Side-chain swaps in a nanobody against a bacterial DNA base-flipping protein

The target, a bacterial DNA base-flipping protein: MDNHDSFPQRVYQIVAAIPEGYVTTYGEIAALAGSPRAARQVGGVLKRLPEGSRLPWHRVVNRQGVISLTGPDLQRQRQALLSEGVMVSGDGHIDMLRYRWRY

The starting nanobody, numbered sequentially rather than by an antibody scheme: EVQLVESGGGLVQPGGSLRLSCAASGRTSSIIVMAWYRQAPGKGRELVAGIINIGLIFYADSVKGRFTISRDNAKNTLYLQMNSLRPEDTAVYYCAAIVLDPDGDEPHPDNISTYWGQGTLVTVSS

Backbone model:
């Protein structure tokens, strides 16, 4: 599909393009998808993904470079990022200067 | 399925230029991302540059300003113009395509597949 893609479809395409070893933010995805104020809506799109999704949603963090999930969900996302070589503190902080996807 | 064939690699002196090509065939209308990766001996694959169907172009910091990615949609061919080459650019360069499988009209996370070419060797040496 060309530029007729729905907002969720554009979000999926952008998230699919995030390379291993990098992260980006909900706000950045919203801007790239053409709706720069829609960071919360990006979160909603990603929250609706099925549990076994192959989309690399784990590479998406909040503007402060922090995993916005808590408890076991935080640790699951953290472990996925660690396995890709992204250093993540125990409470979910990431050095965005080092790991933020740039274009 | 999608098949990718890279070409244009070779031996070049530091400061020189090369242009890589990646010809895509098969179900090319389903490609949503095309990218170049590289793998130096003893290292993992790393991103070099990519293009998303929605028009976004992205580069690794190490190549920004020196490399230019482009795509000719009529020929289904991805290009990488590499200028000001350095010895650390020596690697096998791989073309990659991320594809949505044809079973759905909308992207579905479980329908995403990545295809790789066989690679083309670039050696930058005196």

Every structure and binding verdict here comes from computation, and none from experiment.

Before D110P goes on the order sheet, is it predicted to hurt binding? No, it helps, and it becomes the baseline. In the binder's CDR3 loop, D110 makes a backbone hydrogen bond to target R54, whereas the proline has no lasting contact. Its neighbours take over: binder N111 now hydrogen-bonds to the backbone of R54, and binder I112 rests against that residue. Proline restricts the backbone, so it may favor a loop shape that presents them better.

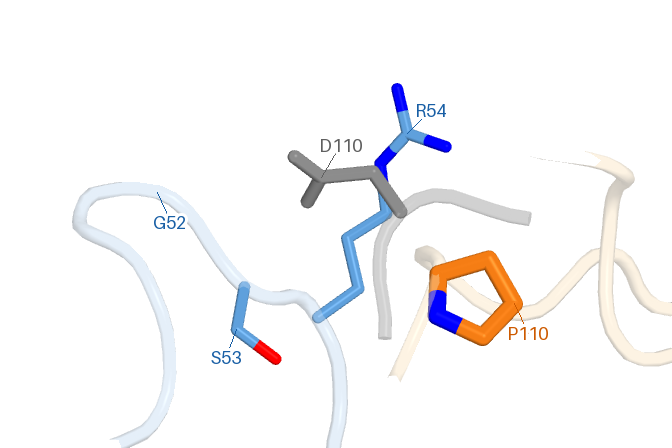
D110P beside target G52, S53 and R54, with the old side chain gray, the new one orange and target residues blue. In every panel, a dashed line is a polar contact in that particular model; a bond that most other predictions lack is treated as absent in the text.

If E106D were the only difference from the baseline, would predicted binding stay the same? Yes, roughly, so E106 stays. Neither residue at this CDR3 position keeps hold of the target, and shortening the side chain while preserving its charge probably disturbs little.

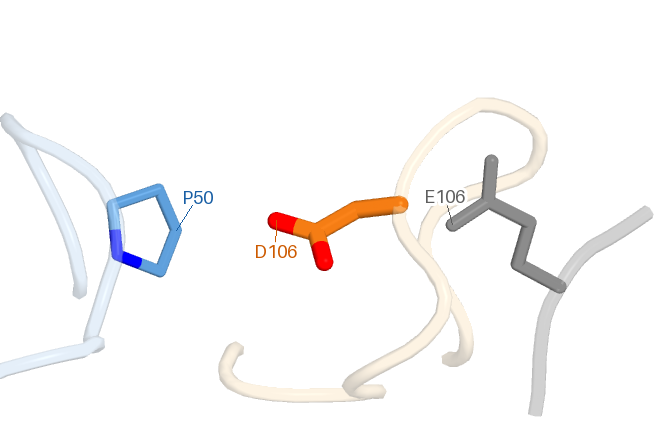
E106D near target P50, with the old binder laid onto the new pose.

Is the modelled binding of Y59N stronger or weaker? Neither; it is about equal, and the swap is not kept. Tyrosine and asparagine at this CDR2 position both merely graze target R102, so the ring appears to add little to the interface.

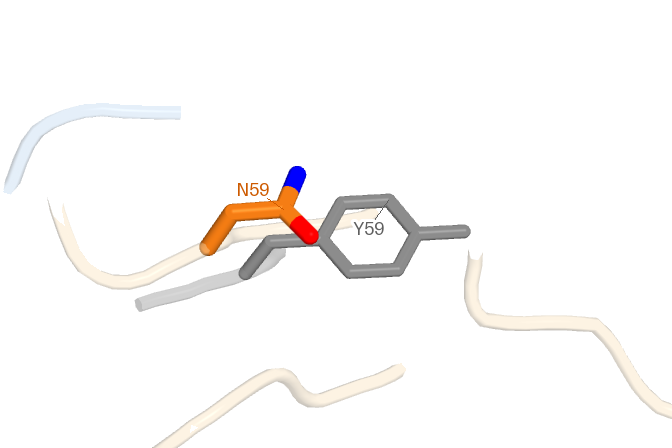
Y59N, with no target residue near enough to be drawn.

Where does I32F land relative to the baseline? Far below it in the predictions, so I32 stays. This CDR1 isoleucine lies against Q13 on a target helix. The phenylalanine variant has no reliable bound arrangement from which to read contacts, but a rigid ring may be too large for the space.

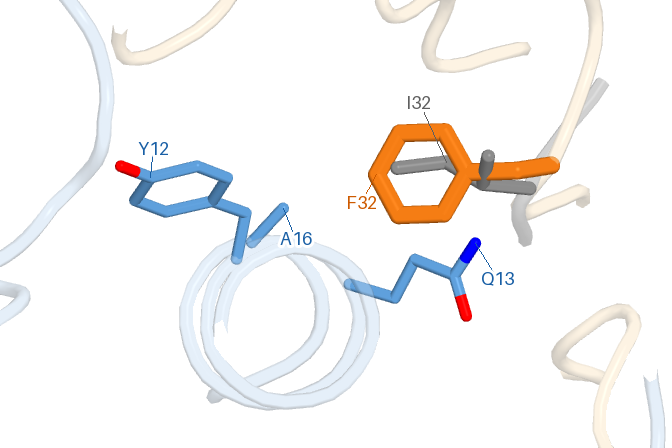
I32F with target Y12, Q13 and A16.

With P109G, is computed binding tightened or loosened? Seemingly neither, and the baseline stands. The CDR3 proline sits against target L49 and P50, while glycine only brushes P50. Binder P110 picks up the contact with L49, which may make up for the loss.

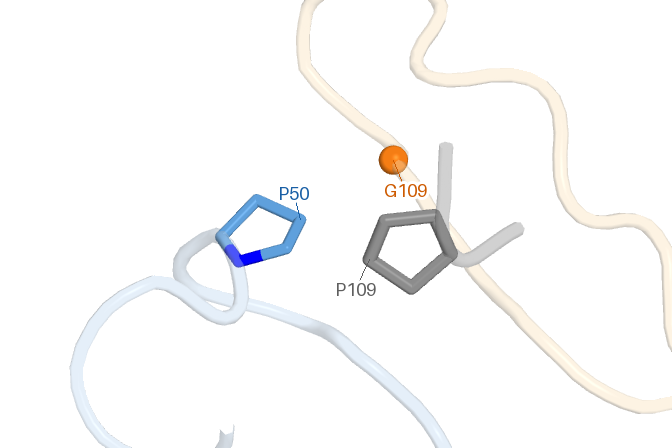
P109G near target P50, with the old binder superimposed on the new pose.

Should anyone ordering F58R expect it to hurt? Yes, predicted binding suffers, and F58 stays. This CDR2 ring lies against target A17, W101 and Y103. Arginine still reaches both aromatic residues and hydrogen-bonds to Y103, and binder K64 gains a bond to the Y103 backbone. However, the A17 contact goes, binder L56 leaves target W101 and Y103, and binder P109 leaves target L49. The new polar bonds apparently do not repay the lost nonpolar packing.

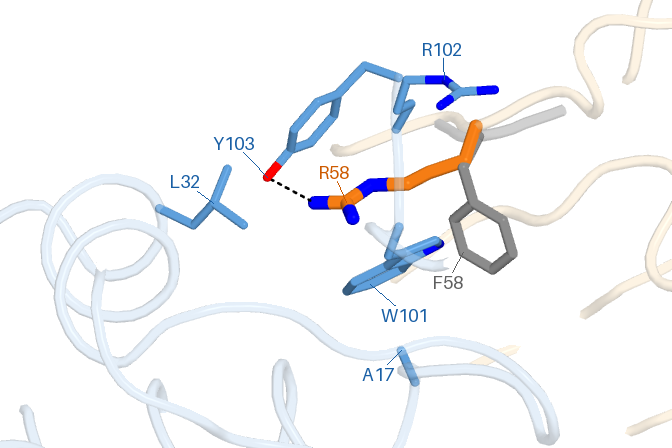
F58R with target A17, L32, W101, R102 and Y103.

With F58W as the only change, would binding be expected to hold level? No, it decreases in the model, so the swap is dropped. Tryptophan meets the same target residues as phenylalanine, A17, W101 and Y103, so the contacts do not explain the decline. Taken with the arginine result, it suggests that the site suits the size and shape of phenylalanine.

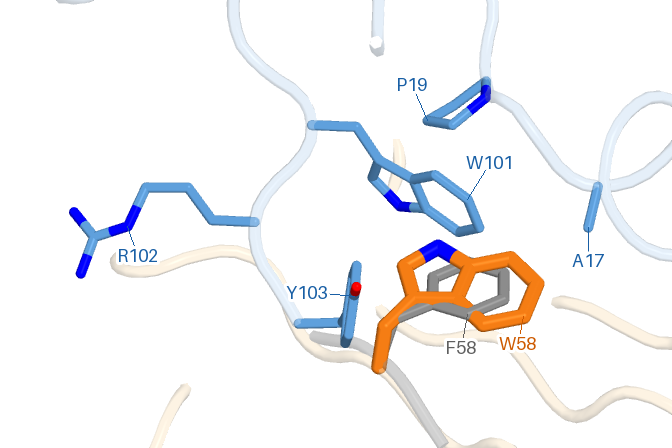
F58W with target A17, P19, W101, R102 and Y103.

Which word fits the predicted binding of I112Y, stronger or weaker? Weaker, by a wide margin, and I112 stays. This CDR3 isoleucine nestles among target A16, R54 and L55. With tyrosine, the binder cannot be placed on the target with confidence, plausibly because a long ring with a polar tip fits badly where a compact aliphatic group sits.

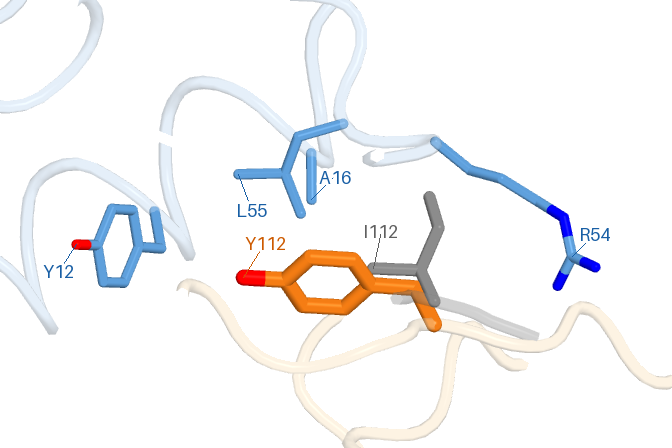
I112Y laid onto the earlier design's pose, with target Y12, A16, R54 and L55.

Where do the predictions put I98W against the baseline? Far below it, so it is not carried forward. I98 in CDR3 makes only glancing contact with target A16, yet the tryptophan variant yields no trustworthy complex. A light contact need not mean spare room: the indole may crowd the target or distort the binder's own loop.

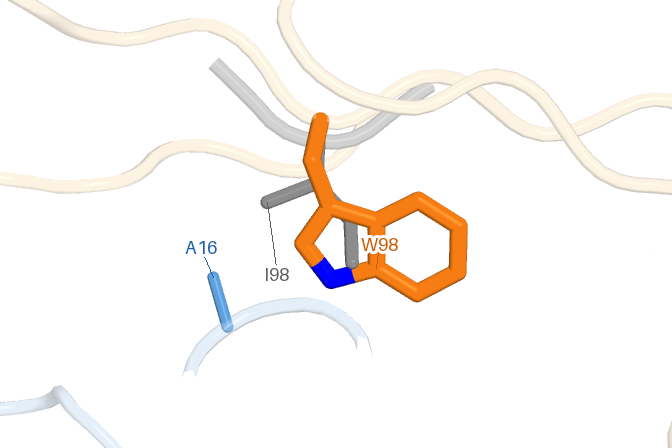
I98W beside target A16.

Does P109A tighten or loosen modelled binding? Neither, by the look of it, and proline stays. Alanine keeps the contacts with target L49 and P50, and although binder L56 slips away from target W101, there is no evident cost. As with glycine, the proline ring seems dispensable here.

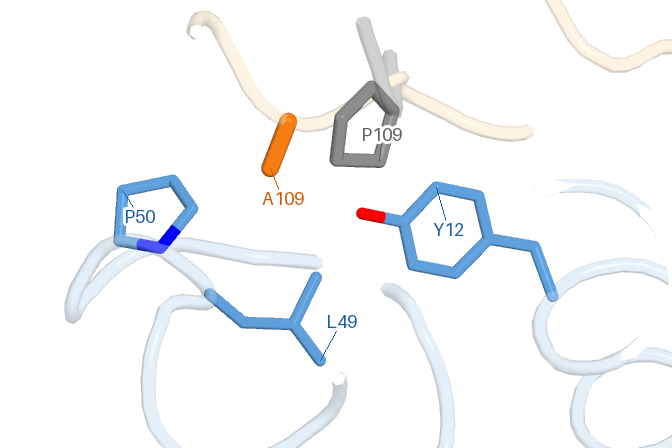
P109A with target Y12, L49 and P50.

Before D101Y is ordered, is there a predicted penalty to worry about? No, it helps, and this step sets a new baseline. The CDR3 aspartate has no persistent partner on the target, whereas tyrosine both lies against target Q9 and hydrogen-bonds to it. Its longer reach, broad ring and hydroxyl probably suit the glutamine's amide. Meanwhile, the contact with target L49 passes from binder P109 to P110.

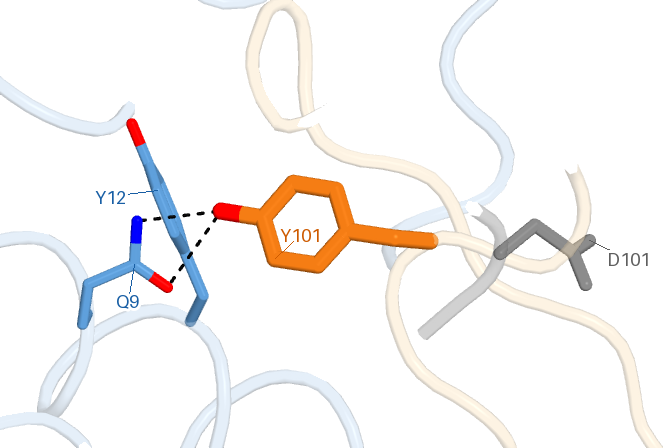
D101Y with target Q9 and Y12.

If N111A alone separated a variant from this baseline, would computed binding be unchanged? No, it would fall steeply, so N111 stays. The CDR3 asparagine leans on target R54 and hydrogen-bonds to its backbone, and alanine does neither. The loss spreads along the binder: I112 gives up its backbone bond and packing with R54, and S113 its hydrogen bond to the same residue. The asparagine seems to hold this whole stretch in register.

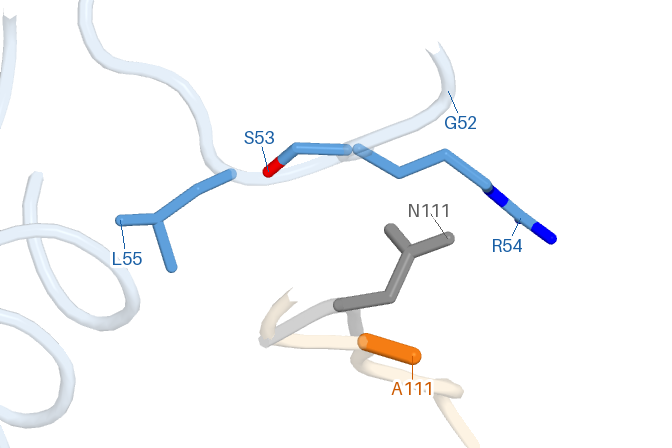
N111A with target G52, S53, R54 and L55.

Stronger or weaker: what is the prediction for I112F? Much weaker, and the swap is discarded. Phenylalanine preserves the backbone bond to target R54 and the contact with target L55, but trades packing against R54 for target Y12, which binder L100 no longer touches. The ring may displace that leucine. Since tyrosine also fares badly, this position appears poorly suited to aromatic bulk.

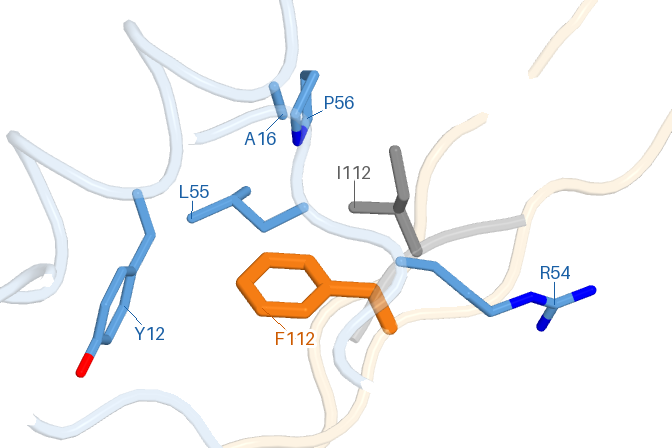
I112F with target Y12, A16, R54, L55 and P56.

How does L56I rank beside the baseline? On par in the model, so L56 stays. The CDR2 leucine touches target L32, W101 and Y103. Isoleucine keeps L32 and exchanges the aromatic pair for target I14, while binder I112 gains contact with target A16. One set of nonpolar contacts seems about as useful as the other.

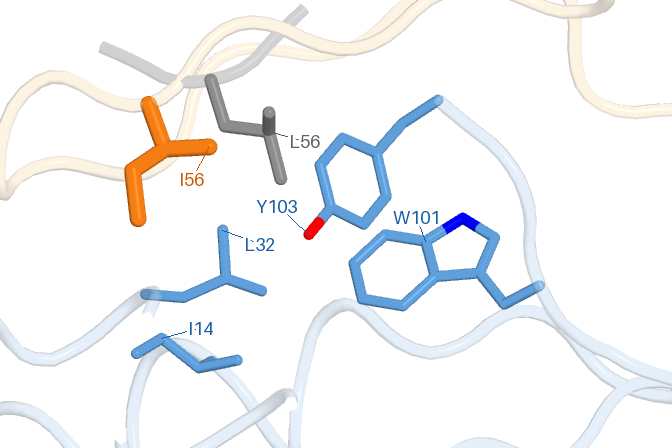
L56I with target I14, L32, W101 and Y103.

Now that the baseline carries Y101, does P109A tighten or loosen predicted binding? Seemingly neither, and the baseline is unchanged. Proline and alanine each rest against target P50, so a methyl group appears sufficient for that contact.

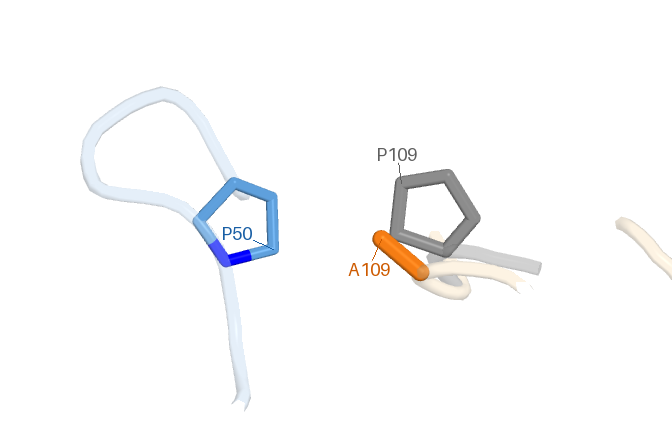
P109A beside target P50.

Would putting N53R on the order sheet be expected to cost binding? No, the prediction improves, and the swap is kept. The CDR2 asparagine only skims target Q13. Arginine lies against Q13 and forms a salt bridge with target D5, probably because it offers both length and a positive tip. Next door, binder I54 gains contact with target R10 and a backbone hydrogen bond to Q13, and binder I112 settles against target A16.

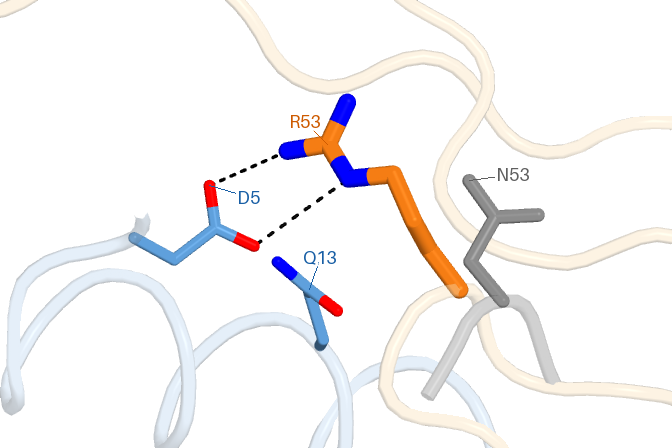
N53R with target D5 and Q13.

The best design in this ranked series is D110P+D101Y+N53R. It is predicted to bind far better than the start, and its interface is modelled with confidence.

Its sequence: EVQLVESGGGLVQPGGSLRLSCAASGRTSSIIVMAWYRQAPGKGRELVAGIIRIGLIFYADSVKGRFTISRDNAKNTLYLQMNSLRPEDTAVYYCAAIVLYPDGDEPHPPNISTYWGQGTLVTVSS

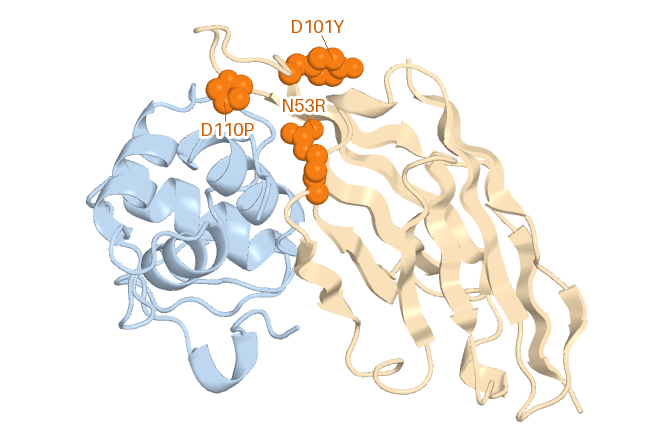
The whole final complex, with the target pale blue, the binder pale orange and the side chains that differ from the start as orange spheres.

What, then, does this target want from a binder? Around its R54 loop, the predictions favor proline at binder position 110, a hydrogen-bonding asparagine at 111 and a compact isoleucine at 112, supported by S113. In the final model, that proline also lies against target Y12, L49 and L55. On the nonpolar patch formed by target A17, L32, W101 and Y103, they favor phenylalanine at binder position 58, with either leucine or isoleucine at 56.

Along the helix bearing target Q13, they favor keeping binder I32 and I98, and placing an arginine at 53 to reach target D5. Tyrosine is preferred to aspartate at binder position 101, though the reason is less certain, since in the final model it is the backbone of binder G104 that bonds to target Q9.

Binder positions 59, 106 and 109 tolerate the swaps tried without benefiting from them. The predictions argue against aromatic bulk at 32, 98 and 112, against arginine or tryptophan at 58, and against removing the amide of N111.